Scientist: The target is a type II toxin-antitoxin system HicB family antitoxin from Planctomycetia.

Target sequence: MTDLPTTSKKDQPAFGCVVYVSRTESGRAQGRVANLDGVETEGASERDVLSTIVREVRARIAEHMEREEEVPWLDPPAEKGPGEVKRFLPLHL

Starting minibinder: SLKRFIIMIRNFLNFLKNKYYDEMKEDPHLAKLYEKIKNEVEEILENSKDTPEEKEKIKEGVKEVFKKHGFSVKAFKKFIENFDESVQ

In silico complex, binder last:
């Protein structure tokens, strides 16, 4: 991952992240990753939530890759709940 | 390293599954097709040897599995180009 991950040619996805986005009772955005445990956040907007999730998921994938470990993707992904909208996020490291 | 490459191939399979998850729920033939591709790719990975030429054999084998089942190799080729460039 840390070798040369940031070239401008890295617009091709290598990882698939599934996110459920919803609203809190106060109207803030929230999101949780369906196919990787322990990644969730809340923010002022869906854009902020997805940006934070992308950063966190990338970091976790990079840690596993550096240790030459399987990424512990959940299969099947967690189920979508009421009021949630599914977002598929293709990611690069 | 070959181990890192194998893990990346598995991540690519997971990417495909999640990309087409909803379509596979509505189309049992597509779901079965994915499972055949996944199983054949996993067999290639399980039989891999720790040799210098093994990555190229895996790349070609996976392409052939995709072509055999009528699945586009375009995304896989781009994935491999990105991986090779980053690993150097």
């Amino acid at each position: 991952m840390t070798d040369l991950p940031t070239t401008s040619k890295k617009d091709q996805p290598a990882f698939g992240c599934v996110v459920y986005v919803s609203r809190t009772e106060s109207g803030r955005a929230q999101g949780r990753v369906a196919n990787l445990d322990g990644v969730e956040t809340e923010g002022a907007s869906e854009r902020d939530v997805l940006s934070t999730i992308v950063r966190e998921v990338r970091a976790r994938i990079a840690e596993h890759m550096e240790r030459e470990e399987e990424v512990p993707w959940l299969d099947p992904p967690a189920e979508k709940g009421p009021g949630e909208v599914k977002r598929f996020l293709p990611l690069h490291l | 390293s070959l181990k890192r490459f194998i893990i990346m191939i598995r991540n690519f399979l997971n990417f495909l599954k999640n990309k087409y998850y909803d379509e596979m729920k509505e189309d049992p033939h597509l779901a079965k097709l994915y499972e055949k591709i996944k199983n054949e790719v996993e067999e290639i990975l399980e039989n891999s040897k720790d040799t210098p030429e093994e990555k190229e054999k895996i790349k070609e084998g996976v392409k052939e599995v995709f072509k055999k089942h009528g699945f586009s190799v375009k995304a896989f080729k781009k994935f491999i180009e990105n991986f090779d460039e980053s690993v150097q």

Every structure and every gain, loss or lack of change discussed here is computed rather than measured.

What happens with S to N at position 86, in the binder's fourth helix?

Colleague: Predicted binding is essentially unchanged. Binder S86 only grazes target K10, and the longer N86 only grazes target Q12 and P13. One marginal contact gives way to others, and the starting design remains the baseline.

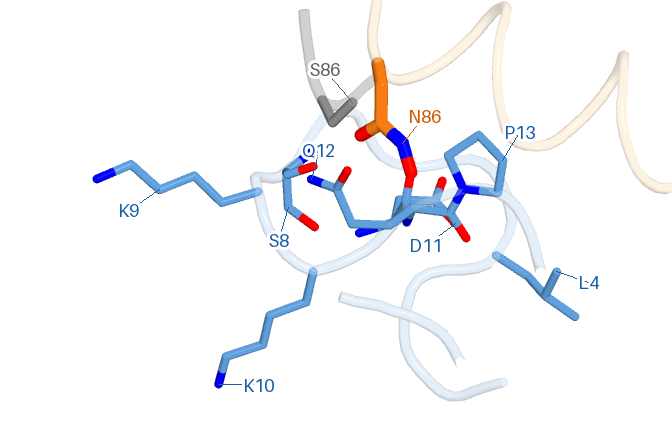
S to N at position 86 near target K10, Q12 and P13, with the old side chain gray, the new one orange and target residues blue. Each close-up shows one of several predicted models, with close polar atoms joined by dashes; the text follows the consensus of the predictions, so the two can differ.

Scientist: What about I to H at position 7 with R to K at position 10, both in the first helix?

Colleague: The calculation strongly disfavors that design. In the baseline, binder I7 rests against target M65, E68, E69 and E70, while binder R10 forms a salt bridge with target E70. The variant cannot be placed reliably, so its contacts are unknown. Histidine is more polar than isoleucine, and lysine lacks arginine's broad hydrogen-bonding group, so either could contribute.

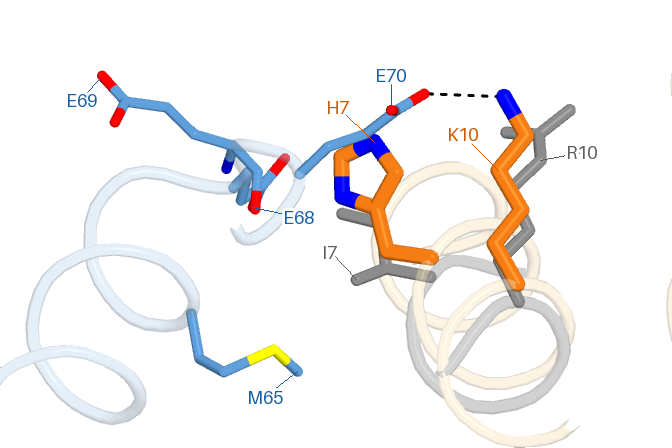
I to H at position 7 and R to K at position 10, with target M65, E68, E69 and E70.

Scientist: And N to Q at position 14 with F to L at position 79?

Colleague: The computed effect is neutral, so neither is kept. Either amide at binder position 14, in the first helix, lies against target W73. In the fourth helix, leucine meets target A14 as phenylalanine does. Both replacements conserve the general chemistry and the contact.

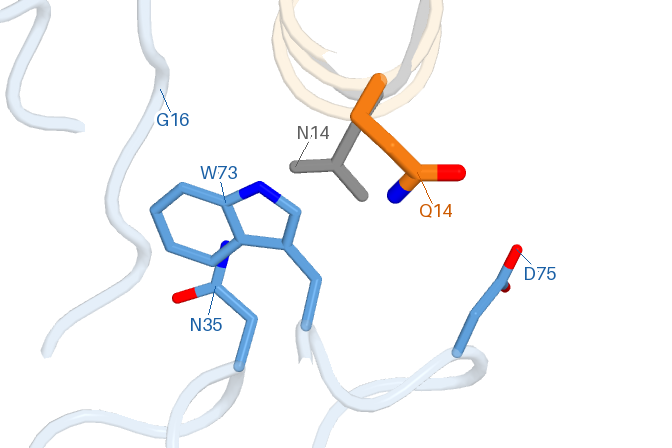
N to Q at position 14, with target G16, N35, W73 and D75.

Scientist: How does I to Y at position 7 fare alongside N to D at position 14?

Colleague: Predicted binding is far weaker, and no dependable bound arrangement emerges. Tyrosine may be too bulky for the site of binder I7 beside target M65, while aspartate puts a charge where a neutral amide meets target W73. Their effects cannot be separated here.

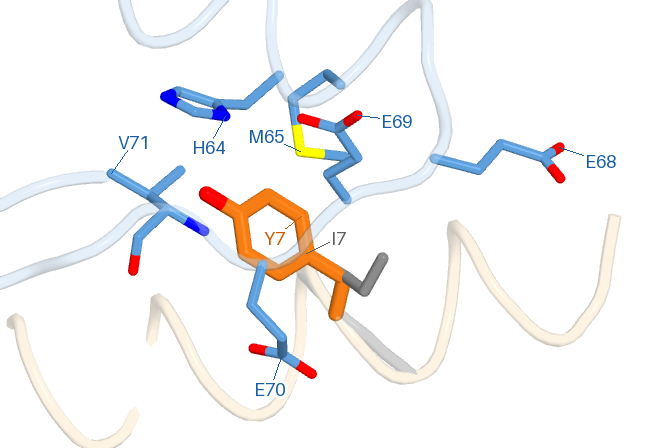
I to Y at position 7, overlaid on the baseline's pose, with target M65, E68, E69 and E70.

Scientist: Staying in the first helix, what of M to E at position 8 with K to M at position 19?

Colleague: The pair is predicted to destabilize the complex. Binder M8 touches target F15 and M65, whereas E8 retains only M65. Binder M19 keeps the lysine's contact with target F88, and elsewhere binder F79 loses target A14. A carboxylate on a hydrophobic patch is a plausible cause, though it is not tested alone.

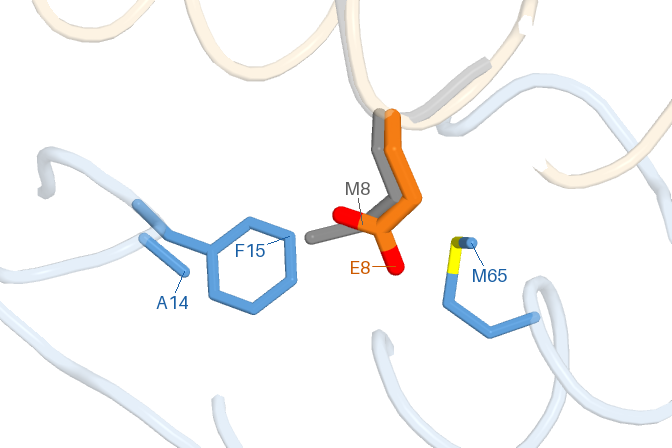
M to E at position 8, with target A14, F15 and M65.

Scientist: What comes of D to Y at position 22 with E to Q at position 85?

Colleague: This design is disfavored by the calculation. Binder D22, in the first helix, pairs with the positive charge of target K86, while binder E85, in the fourth, merely brushes target K9. The variant's placement is uncertain, but tyrosine cannot form that salt bridge, which may explain the cost.

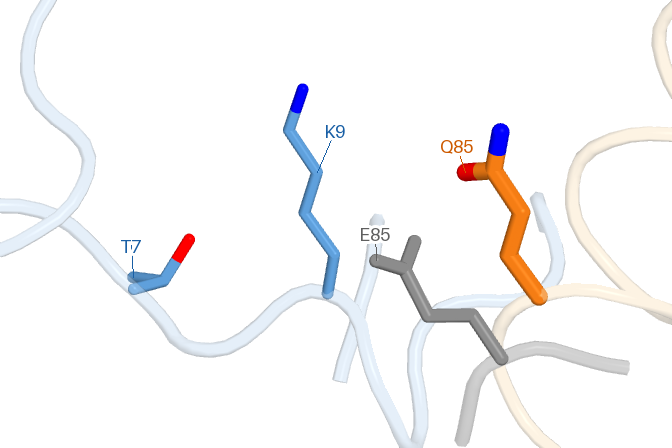
E to Q at position 85, with target T7 and K9.

Scientist: And S to R at position 1 with Y to V at position 21?

Colleague: Predicted binding is weaker. At the binder's tip, S1 hydrogen-bonds to target E68, and in its first helix Y21 leans on target P77. The replacements lengthen one side chain and shorten the other, but without a trustworthy model of the new complex, the cause stays open.

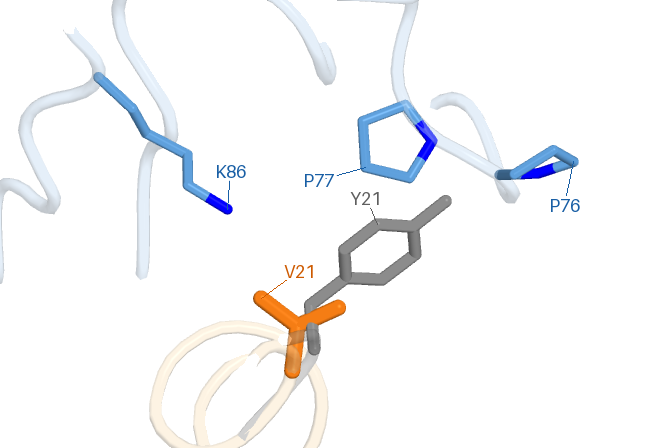
Y to V at position 21, with target P76, P77 and K86.

Scientist: What about F to Q at position 15 with K to F at position 78?

Colleague: They are predicted to destabilize the complex greatly. Binder F15, midway along the first helix, sits among target P13, F15, G16, F88 and P90. Binder K78, in the fourth, touches target Q12. The new contacts cannot be assigned reliably. A polar amide probably substitutes poorly for a ring among aromatics and prolines, although position 78 may contribute too.

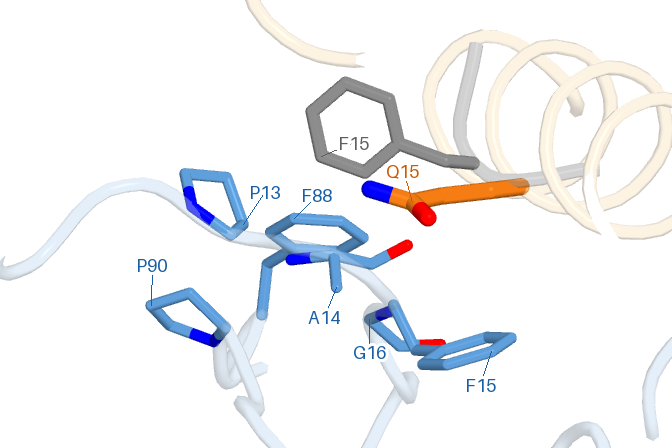
F to Q at position 15, with target P13, F15, G16, F88 and P90.

Scientist: What does N to V at position 18, in the first helix, do alone?

Colleague: Predicted binding is stronger, and this design becomes the baseline. The asparagine touches target V18 and F88. Valine keeps both and adds target G16 and N35, and its nonpolar side chain likely suits those hydrophobic strand residues better.

Other contacts shift as well. Binder N14 gains a hydrogen bond to the backbone of target G16, and binder K25 and K38 form salt bridges with target E79 and D75, respectively. Meanwhile, binder F15 loses target G16 and P90, and binder K78 loses target Q12.

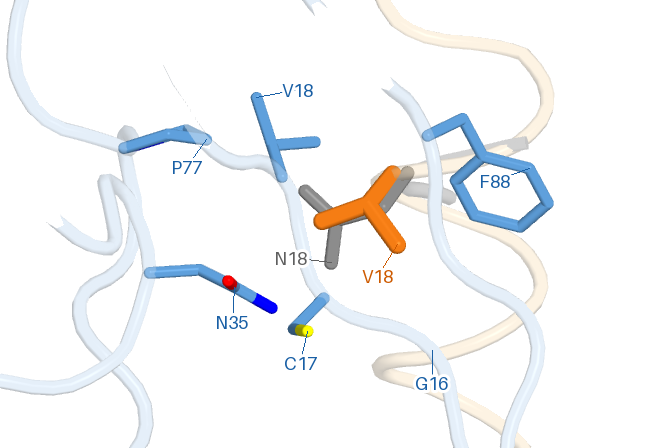
N to V at position 18, with target G16, V18, N35 and F88.

Scientist: From there, what about K to E at position 74?

Colleague: The prediction hardly moves, so the baseline stands. Neither residue at this fourth-helix position makes a lasting contact with the target, which may be why reversing the charge matters little.

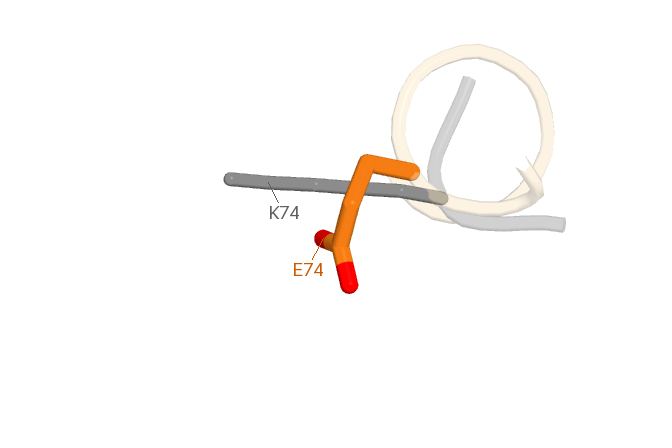
K to E at position 74, with no target residue near enough to draw.

Scientist: And R to A at position 4 with I to V at position 7?

Colleague: The calculation disfavors them. Binder R4, in the first helix, lies against target M65 and hydrogen-bonds to its backbone, whereas alanine only skims target M65 and E68. Binder V7 keeps target M65, E69 and E70 but loses E68, and binder E85 loses contact with target K9. Shortening both side chains seems to leave the patch around target M65 less well covered.

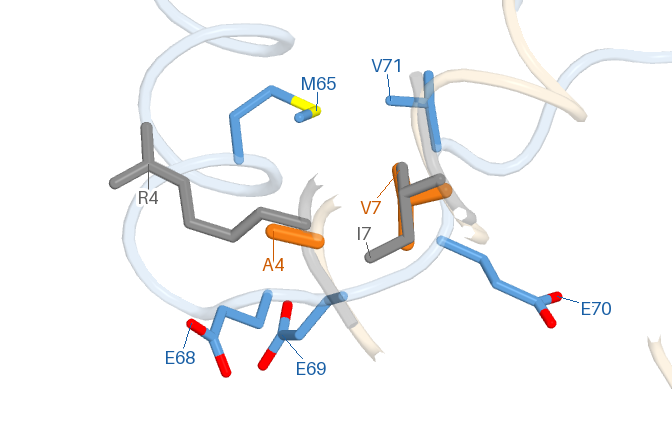
I to V at position 7 and R to A at position 4, with target M65, E68, E69 and E70.

Scientist: How about N to Q at position 14, now with L to K at position 33?

Colleague: That combination is predicted to stabilize the complex, and both replacements enter the baseline. Binder Q14 preserves the asparagine's contact with target W73 and its hydrogen bond to the target G16 backbone. Binder position 33, in the second helix, has no regular target partner before or after.

Binder K17 gains contact with target D75, but binder V18 loses target N35, and the salt bridges from binder K25 and K38 disappear. These contacts do not clearly explain the gain, and neither replacement can be credited alone.

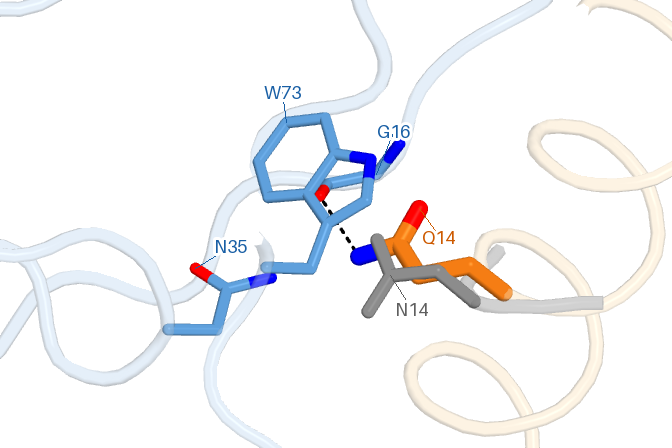
N to Q at position 14, with target G16, N35 and W73.

Scientist: What follows from R to H at position 4 with I to Y at position 7?

Colleague: Predicted binding weakens. Binder H4 still meets target M65, as arginine does. Binder Y7 keeps target E68, E69 and E70 but loses isoleucine's contact with M65. Every design replacing I7 so far is disfavored, suggesting that its shape fits here, although each carries a second replacement.

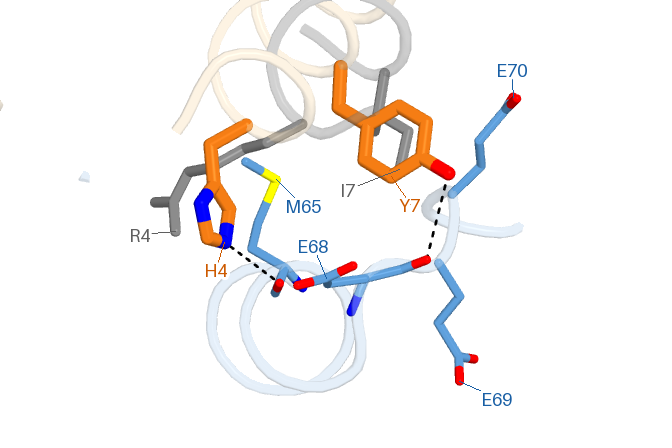
I to Y at position 7 and R to H at position 4, with target M65, E68, E69 and E70.

Scientist: And S to A at position 72 together with K to E at position 74?

Colleague: The calculation favors this design, making it the baseline. Neither binder position 72, in a loop, nor position 74 engages the target consistently, before or after. Elsewhere, binder F79 gains contact with target A14 while binder N82 loses target Q12. E74 alone is neutral on an earlier baseline, which hints at a role for alanine or the combination, but the mechanism is unclear.

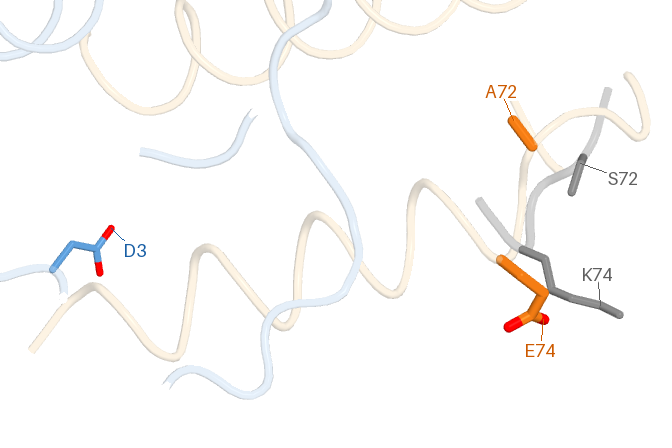
K to E at position 74 and S to A at position 72, with target D3.

Scientist: What does N to I at position 11, in the first helix, do?

Colleague: It is predicted to destabilize the complex severely. Binder N11 touches target F15 and hydrogen-bonds to target W73. Isoleucine touches target F15, V71 and W73, but its side chain cannot form that bond. Binder Q14 also loses its hydrogen bond to target G16, binder V18 loses G16 too, and binder I7 loses target E70.

A new salt bridge from binder R4 to target E66 does not compensate. The asparagine may hold the helix in register, something extra hydrophobic contact apparently cannot do.

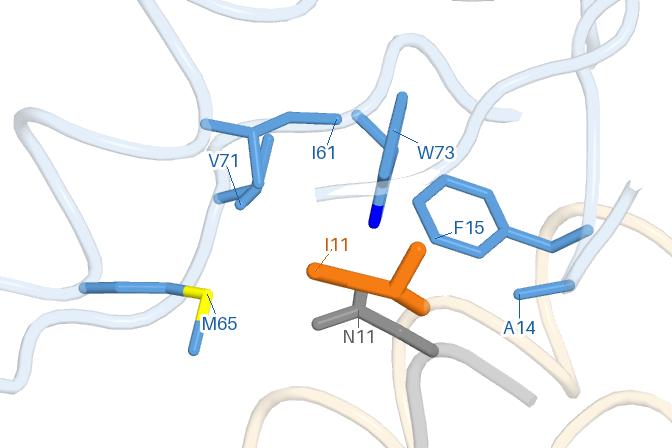
N to I at position 11, with target F15, M65, V71 and W73.

Scientist: What about E to K at position 46?

Colleague: Predicted binding stays about level, and the replacement is not kept. This second-helix position has no persistent target contact with either charge.

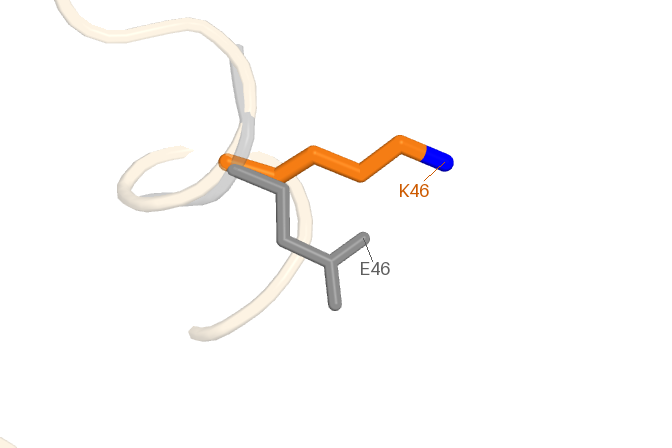
E to K at position 46, with no target residue close enough to show.

Scientist: And K to E at position 3, early in the first helix?

Colleague: The calculation shows no real preference, so K3 stays. Both side chains rest against target E68. One might expect repulsion between glutamates, but the lysine makes no salt bridge there, and this contact appears insensitive to charge.

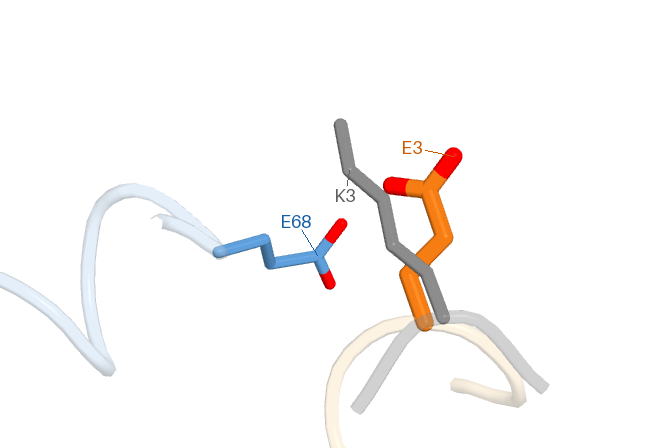
K to E at position 3, with target E68.

Scientist: How does Y to A at position 21 fare with V to A at position 62?

Colleague: Predicted binding is stronger, and both are kept. In this baseline, binder Y21 only brushes target P77 and K86, and A21 has no sustained contact. Neither does binder position 62, in the third helix, with valine or alanine. The ring appears dispensable here, but the contacts do not account for the improvement.

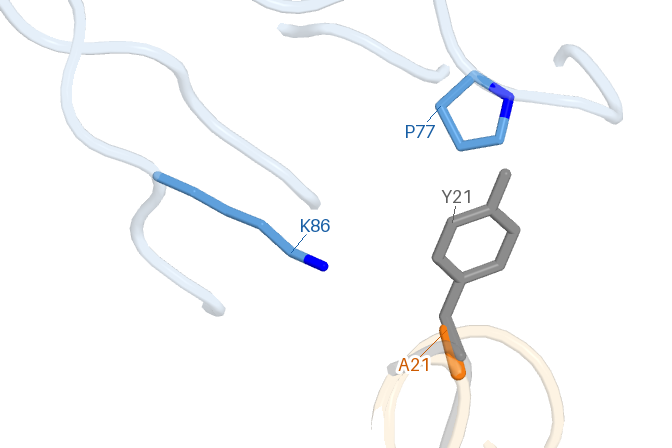
Y to A at position 21, with target P77 and K86.

Scientist: Which design is best overall?

Colleague: This latest baseline, whose predicted binding is far stronger than the starting design's and whose interface is modelled with confidence. It carries Q14, V18, A21, K33, A62, A72 and E74.

Its sequence is: SLKRFIIMIRNFLQFLKVKYADEMKEDPHLAKKYEKIKNEVEEILENSKDTPEEKEKIKEGAKEVFKKHGFAVEAFKKFIENFDESVQ

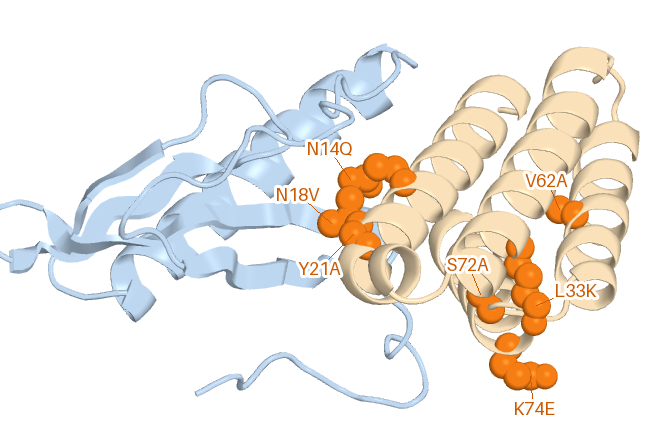
The whole final complex, with the target pale blue, the binder pale orange and side chains that differ from the start as orange spheres.

Scientist: What does this target want from a binder?

Colleague: The predictions favor an interface carried mainly by the first helix, with nonpolar side chains at its center. Binder I7 and M8 cover target M65, the binder's aromatic F15 meets target P13, F15, G16 and F88, and binder V18 lies against target V18 and F88. Among these, the amides of binder N11 and Q14 hydrogen-bond to target W73 and the G16 backbone, respectively. The single replacements teach most clearly: exchanging asparagine for a branched hydrophobic residue is favored at position 18 but strongly disfavored at 11, where it removes a hydrogen bond.

Around that center, the favored design pairs binder R10, K17 and D22 with the opposite charges of target E70, D75 and K86. Binder S1 hydrogen-bonds to target E68, and binder R4 to the target M65 backbone. In the binder's fourth helix, K78 and N82 meet target Q12, and F79 meets target A14.

Charge reversals at binder positions 3, 46 and 74 are tolerated. With less certainty, because the replacements come in pairs, the predictions favor keeping isoleucine at 7 and arginine at 4, and avoiding a negative charge at 8, a polar residue at 15 or loss of the acid at 22.